Fitting a minibinder to a single-stranded DNA-binding protein

A protein surface that mixes oily side chains, exposed backbone and charges poses an awkward chemical problem. Burying the oily parts is favorable, but any polar group covered along with them gives up water and needs something in return. The site considered here, a set of helices and loops on a single-stranded DNA-binding protein from Acidobacteriota, presented such a mixture to a minibinder of 78 residues.

Target sequence: MEDLSQAAKKVAAFVQTLTTTGGMRLKYRITAGAGASDPDGLERRDIYVELAGPDAAQLTERNGEGLRALEHVAAKILRLEPEEHDRISFDANGFKAERARDLRESAEDAAERVRESNRPYSFPPMSSRERRMLHMALSEHTDLRTESSGEGRDRFVVLYPADYQGTVRAPRRDDRGGYGRGRGGRGGNGGRSGGGRGGYGRRY

Starting binder: HPRFLVLYSPEQNILFIIIDDGSLYTYDVSKDEKKKYRILNKTFDEIPAAGSPVILSSDGKRLYVGGLEIILKEQPLN

Computed backbone of the complex, before any changes:
């Protein structure tokens, strides 16, 4: 990423197209550098865009599908390599903080289940950023270990007892695997159950 | 207030904003080019939102979303 001041101006120009060309009623605040940093350390975040206004909530629907689209475009505008995409972050109405809290709760619930059952637990498929949040949240549990499995948009995290010797068993999917459905990552393996319920994301 | 679908084609580097009144706005990131279209053959509720691949035809007359064919008419951008 080039000079952060110039990068922030390019991002601001992009956000303005959402309000002018797209007609979305948004207010925004952009911070760069130290002021943009994530106090929880879950994102590298060199540029942080906070969206508000009457239409901002729509960007958080379907587990932030619209926010992820905006981040992807901004990363392309800034010519970021794929491994650098978390240097630009968009949030709306505190959605990311709430999502992080939900993922931490799911991680703790899964840890309790694994300790009680001594069997692996598989989280539903989720984005690479969300999988990183789970790995970070679970890293404090030294008696457990995590591993990502699967491919592409179907990648998911598995939590094991630290000394587990067996092979990974993919969870039985509910009928929607997909894009991380609306409840945010409560882990379900049960999926054996969990993971939300499938296929009908358009209900949002 | 209106509902929006925000979609992106990584292959074309184009952002799509579909509005429930039948409007489609596009932003071609590579060209810094904005356009507006009217959707002629589908309602907002018929268009898949989540995760579906999206491709704009080269002549700008069709948009494909998850296999759904959407017929477009380009409009003046205000």
């Amino acid at each position: 990423m080039e000079d952060l001041s110039q990068a922030a101006k390019k991002v601001a120009a992009f956000v303005q197209t959402l309000t002018t060309t797209g007609g979305m009623r948004l207010k925004y605040r952009i911070t760069a550098g130290a002021g943009a940093s994530d106090p929880d350390g879950l994102e590298r975040r060199d540029i942080y865009v906070e969206l508000a206004g009457p239409d901002a909530a729509q960007l958080t629907e379907r587990n932030g599908e619209g926010l992820r689209a905006l981040e992807h475009v901004a990363a392309k505008i800034l010519r970021l390599e794929p491994e650098e995409h978390d240097r630009i972050s968009f949030d709306a109405n505190g959605f990311k903080a709430e999502r992080a809290r939900d993922l931490r709760e799911s991680a703790e619930d899964a840890a309790e289940r694994v300790r009680e059952s001594n069997r692996p637990y598989s989280f539903p498929p989720m984005s690479s950023r969300e999988r990183r949040m789970l790995h970070m949240a679970l890293s404090e549990h030294t008696d457990l270990r995590t591993e990502s499995s699967g491919e592409g948009r179907d990648r998911f995290v598995v939590l094991y007892p630290a000394d587990y010797q067996g092979t990974v068993r993919a969870p039985r999917r509910d009928d929607r695997g997909g894009y991380g459905r609306g409840r945010g990552g409560r882990g379900g393996n049960g999926g054996r159950s969990g993971g939300g319920r499938g296929g009908y994301g358009r209900r949002y | 207030h209106p509902r929006f679908l925000v979609l992106y084609s990584p292959e074309q580097n184009i952002l799509f904003i579909i509005i429930d009144d039948g409007s489609l706005y596009t932003y071609d990131v590579s060209k810094d080019e904005k356009k507006k279209y009217r959707i002629l053959n589908k309602t907002f509720d018929e268009i898949p939102a989540a995760g579906s691949p999206v491709i704009l035809s080269s002549d700008g007359k069709r948009l494909y979303v998850g296999g759904l064919e959407i017929i477009l008419k380009e409009q003046p951008l205000n």

All structures here were predicted, and every outcome was computed from them rather than measured. Each trial made one substitution in the best binder so far, called the reference, and was judged against it. The first reference was the starting design, which could not be placed on the target with confidence.

Trial 1 made Y27M, in the binder's third strand, and was disfavored by the calculation. A flexible thioether chain replaced an aromatic ring, but neither version had a dependable placement, so contacts could not explain the result.

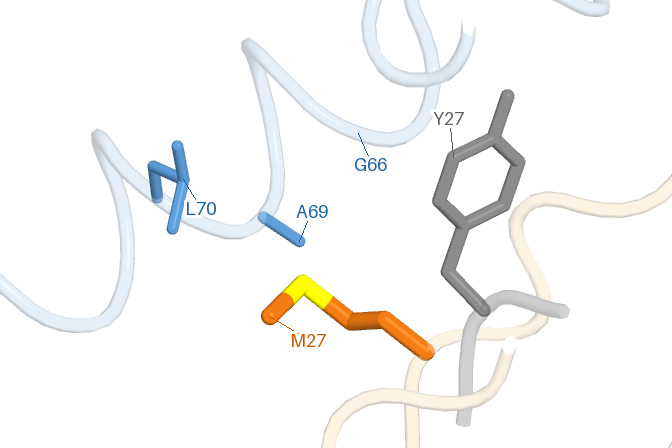
Y27M near target G66, A69 and L70, with the old binder laid onto the new pose, the old side chain gray, the new one orange and target residues blue. Throughout, dashed lines are the polar contacts of just the one model drawn; the discussion ignores those that don't recur across predictions.

Trial 2, R3L in the binder's opening loop, was a predicted loss. It exchanged a positive charge for a branched hydrocarbon. The binding arrangement remained uncertain, leaving the cause unclear, and the starting design stayed as the reference.

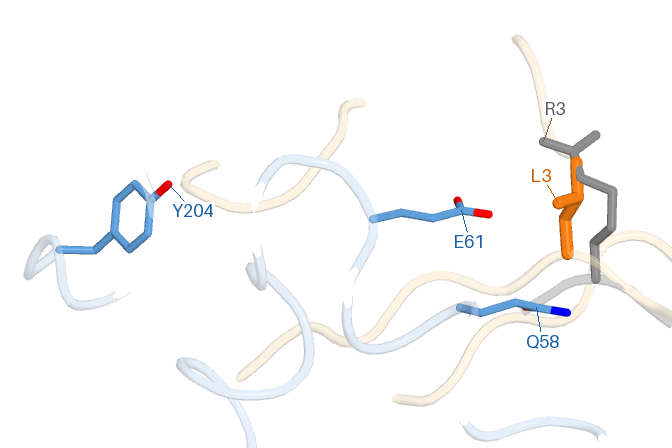
R3L with target Q58, E61 and Y204.

Trial 3 introduced P2R in the same loop and gave a predicted gain. The binder now took up a confident position. Its new arginine formed a salt bridge with target D55 and a hydrogen bond to the backbone of target G23, while its own backbone hydrogen-bonded to target Q58. Proline has neither a charge nor a hydrogen-bond donor, so these additions plausibly outweighed the cost of sitting near the like charge of target R25. P2R was carried forward.

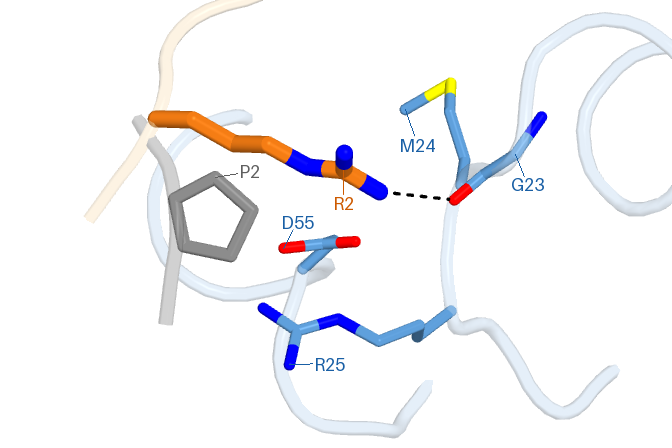
P2R among target G23, M24, R25 and D55.

In trial 4, I71P in the seventh strand left the prediction essentially unchanged. Neither residue made lasting contact with the target. The binder did shift: its V6 moved from target L70 to L59, and its Y8 from target K76 and I77 to A69 and H72. Those exchanges may have balanced out, and the substitution was not kept.

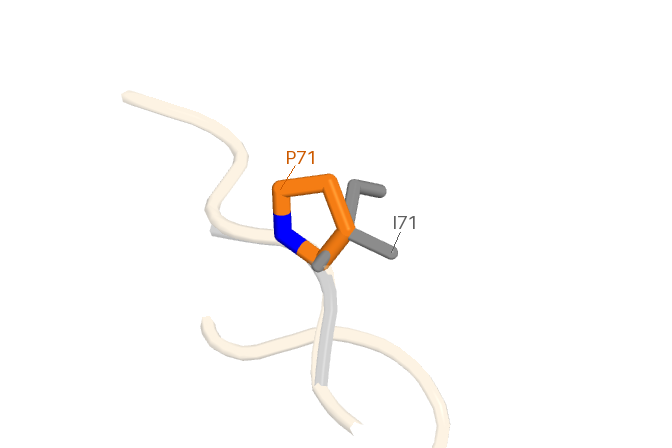
I71P, with the old binder laid onto the new pose and no target residue near enough to draw.

Trial 5, F4S in the first strand, was strongly disfavored by the calculation. The phenylalanine had rested against target M24, D55 and Q58, with a backbone hydrogen bond to Q58. With serine, the binder had no reliable placement. A small polar side chain probably could not replace the ring's packing surface.

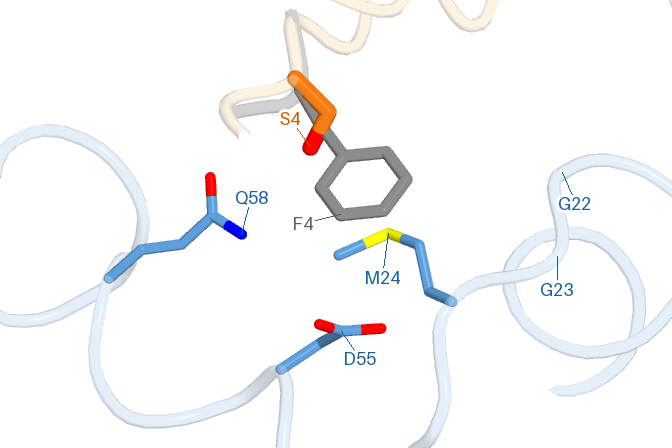
F4S laid onto the earlier pose, beside target G22, G23, M24, D55 and Q58.

Trial 6 made Y27L and produced a large predicted loss. The tyrosine had lain against target T17, whereas the leucine variant could not be confidently positioned. Leucine is shorter and lacks a polar tip, and either difference may have mattered, though that contact alone hardly explained so large an effect.

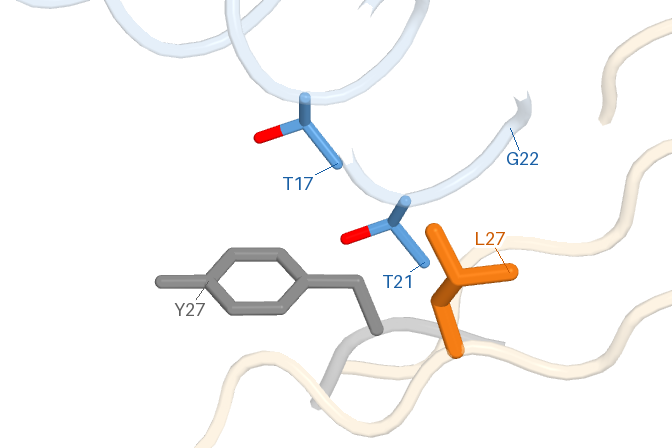
Y27L laid onto the earlier pose, beside target T17, T21 and G22.

Trial 7 made F4L and produced a large predicted gain. Leucine kept the packing against target M24, D55 and Q58, along with the backbone hydrogen bond, but the binder settled differently. Its V6 left target L70 for M24 and L59, its R2 leaned against target R25, and its Y8 released target K76 and I77. Taken with the serine result, this suggested that position 4 needed hydrophobic bulk, and that leucine's more compact shape let its neighbors fit better. F4L joined P2R in the reference.

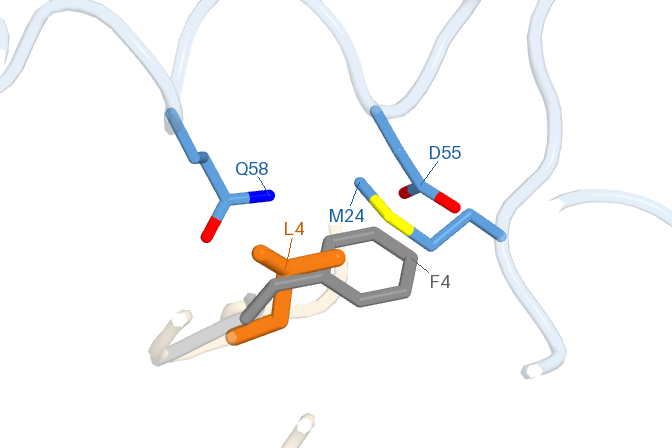
F4L with target M24, D55 and Q58, the old binder laid onto the new pose.

In trial 8, the loop substitution P53D was expected to hurt considerably. Neither residue held a steady contact with the target, yet binder Y27 lost its packing against target V73. Removing proline's rigidity or adding a negative charge may have acted indirectly, but the contacts did not settle the matter.

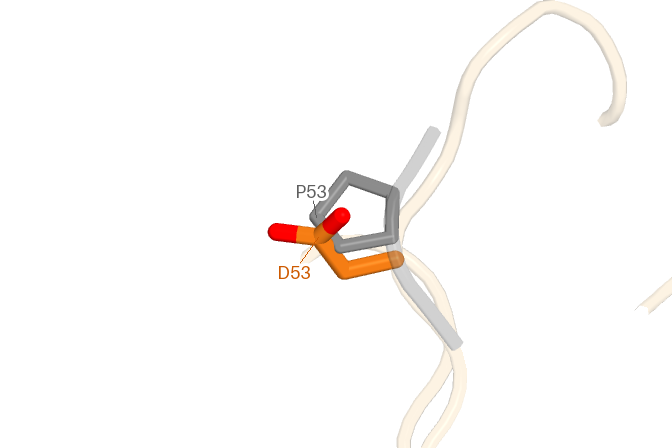
P53D, with no target residue close enough to show.

Trial 9, R3E, was heavily disfavored by the calculation. Arginine and glutamate both only grazed target Q58, so direct contacts offered no explanation. One possibility was longer-range repulsion between the new negative charge and acidic target residues such as D55.

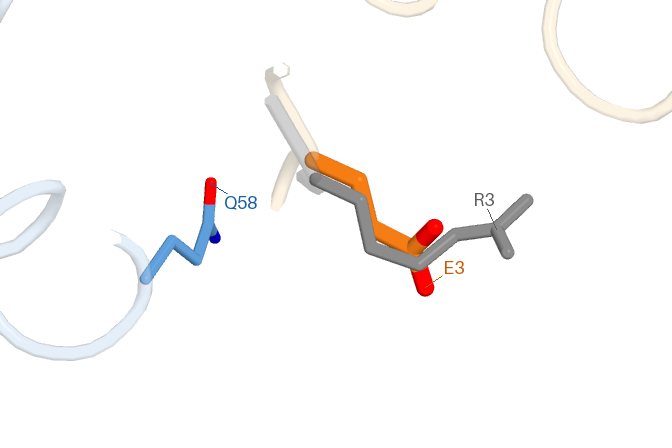
R3E next to target Q58.

Trial 10 tested R2V, a large predicted loss. Valine could supply neither arginine's salt bridge to target D55 nor its side-chain hydrogen bond to target G23, and the binder's position became uncertain. A short, nonpolar residue seemed poorly suited to this polar part of the site.

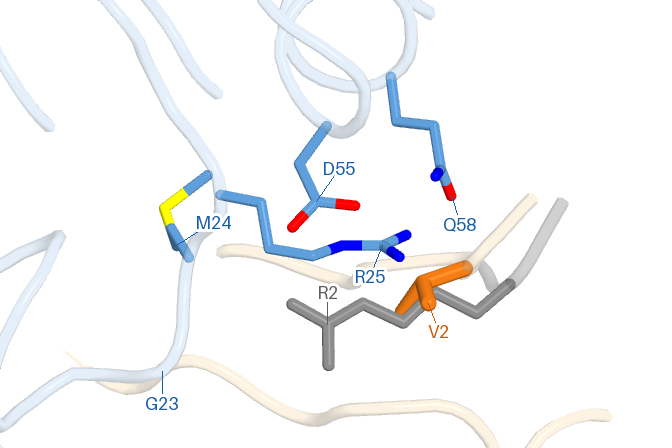
R2V laid onto the earlier pose, with target G23, M24, R25, D55 and Q58.

Trial 11 placed K34W in the fourth strand and was favored by the calculation. Lysine had touched only target T17. Tryptophan hydrogen-bonded to that threonine and spread across target T17, L18, T21 and G22, where a helix runs into a loop. Its broad ring, which carries a hydrogen-bond donor, probably suited this partly polar patch. Elsewhere, binder V6 regained target L70, while binder R2 lost its backbone hydrogen bond to target Q58. K34W was carried forward.

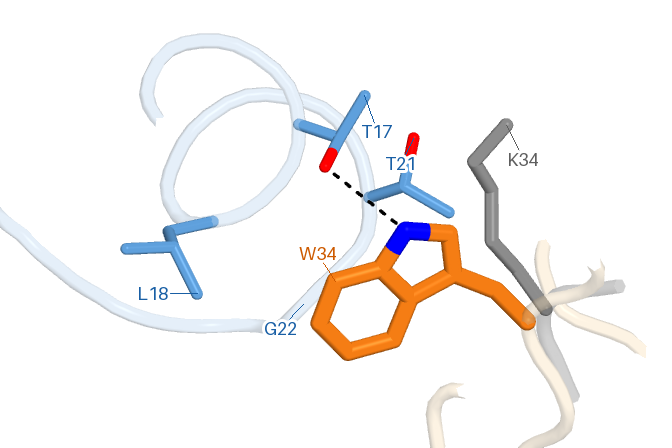
K34W with target T17, L18, T21 and G22.

In trial 12, R2K made no appreciable difference to the prediction. Lysine merely brushed target Q58, giving up arginine's contacts with target G23, R25 and D55. The contacts did not explain this tolerance, which hinted that a positive charge mattered more here than one particular salt bridge. The reference kept arginine.

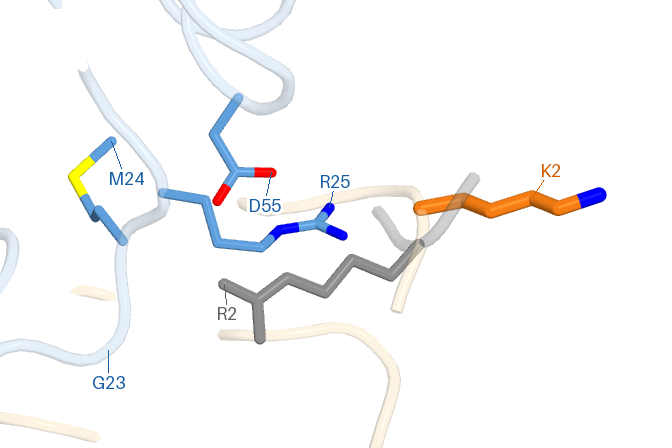
R2K with target G23, M24, R25 and D55.

Trial 13, Y25I in the third strand, came out about level with the reference. Tyrosine had covered target T21, G22 and G23, while isoleucine reached only G22. Binder R2 recovered its backbone hydrogen bond to target Q58 as binder W34 lost its bond to target T17. A smaller hydrophobic residue apparently sufficed, but it was not adopted.

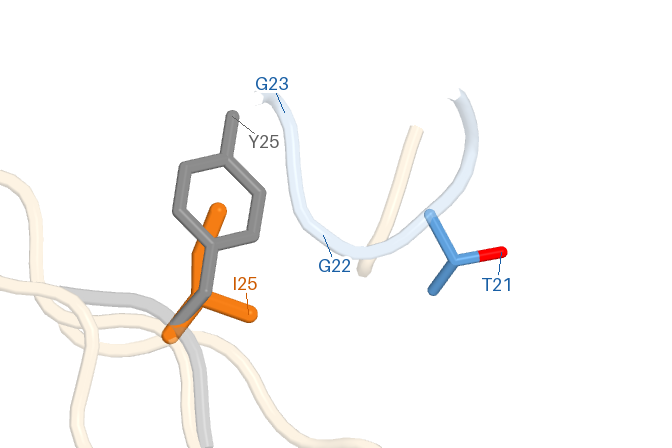
Y25I beside target T21, G22 and G23.

Trial 14 applied R3L to the current reference and was neutral in the calculation. Where arginine had skimmed target Q58, leucine nestled against target M24, D55, Q58 and L59, with a backbone hydrogen bond to D55. Further backbone bonds linked binder H1 to target R25, and binder P48 and A49 to target R62. However, binder R2 lost its hold on target G23, R25 and D55, so one set of contacts seemed to have replaced another. The substitution was not kept, but its contrast with trial 2 showed how an outcome could depend on the surrounding sequence.

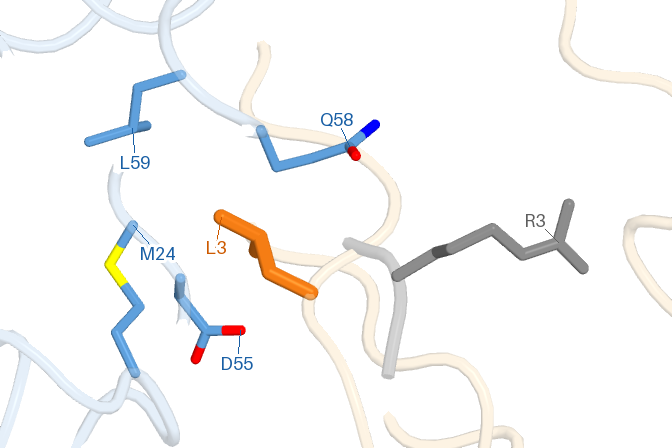
R3L with target M24, D55, Q58 and L59, the old binder laid onto the new pose.

Trial 15 made A50R in a binder loop, with neither a predicted gain nor a loss. Both residues lay against target R62. The longer arginine formed no salt bridge with nearby target E65, so its extra reach and charge appeared to add little. Alanine stayed.

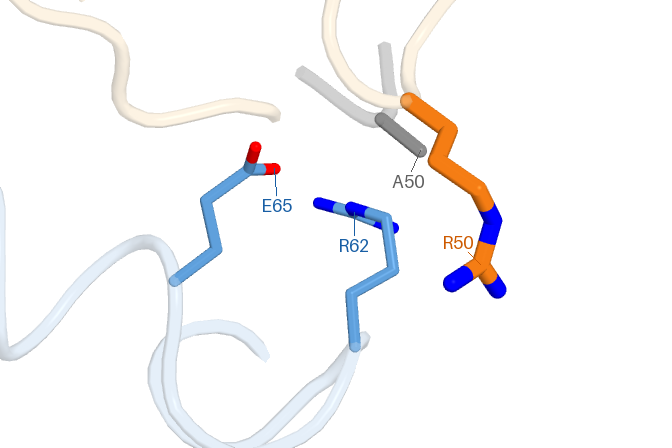
A50R near target R62 and E65.

In trial 16, Y27K left the computed outcome much the same. Tyrosine had by now packed against target F14 and V73, and lysine retained only F14. Its long hydrocarbon stem and polar end may have imitated tyrosine in a way that methionine and leucine did not, although those were tested on earlier references. Tyrosine was retained.

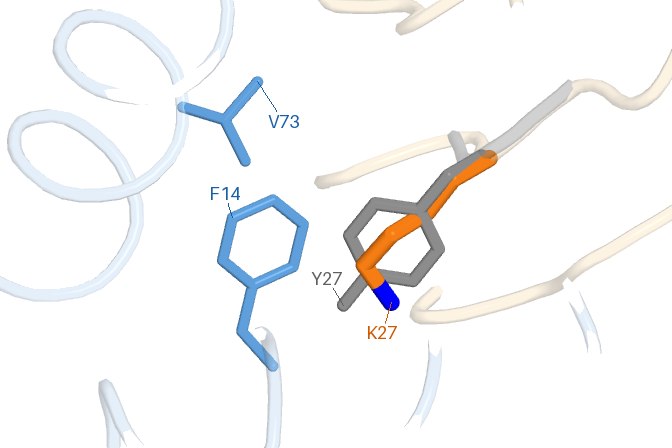
Y27K beside target F14 and V73.

Trial 17, R2L, was expected to hurt. Leucine made a backbone hydrogen bond to target Q58 but lost arginine's interactions with target G23, R25 and D55, and binder V6 slipped off target L70. Alongside the proline, valine and lysine results, this supported a preference for positive charge at position 2.

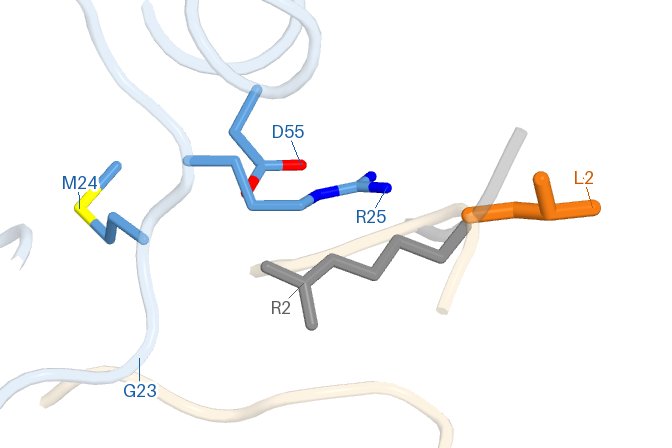
R2L with target G23, M24, R25 and D55.

The best design overall was the one from trial 11, carrying P2R, F4L and K34W. It had a confidently modelled interface and represented a large predicted gain over the start.

Final binder: HRRLLVLYSPEQNILFIIIDDGSLYTYDVSKDEWKKYRILNKTFDEIPAAGSPVILSSDGKRLYVGGLEIILKEQPLN

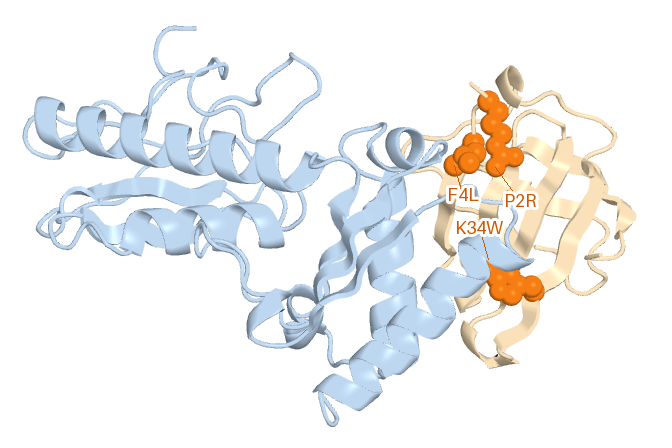
The whole final complex, with the target pale blue, the binder pale orange and the side chains from P2R, F4L and K34W as orange spheres.

Against this target, the predictions favored a hydrophobic strand surface with polar contacts around it. On the binder, they preferred a long, positively charged residue at position 2 near target D55, leucine over phenylalanine at position 4 against target M24, and tryptophan at position 34 across the target patch from T17 to G22. Binder V6, Y8, L15, Y27 and V29 covered the target's helical face, including F14, L59, A69, L70 and V73, while binder I17, Y25 and L77 met the target stretch from T21 to M24. The binder loop from A49 to G51 added packing against target R62 and a backbone hydrogen bond to target E65. Most of these supporting positions were never varied, though isoleucine at 25, lysine at 27 and arginine at 50 were each tolerated.

The predictions argued against nonpolar residues at binder position 2, a small polar residue at 4, and acidic residues at 3 or 53. Methionine and leucine at 27 were also disfavored, at least in the early designs where they were tried.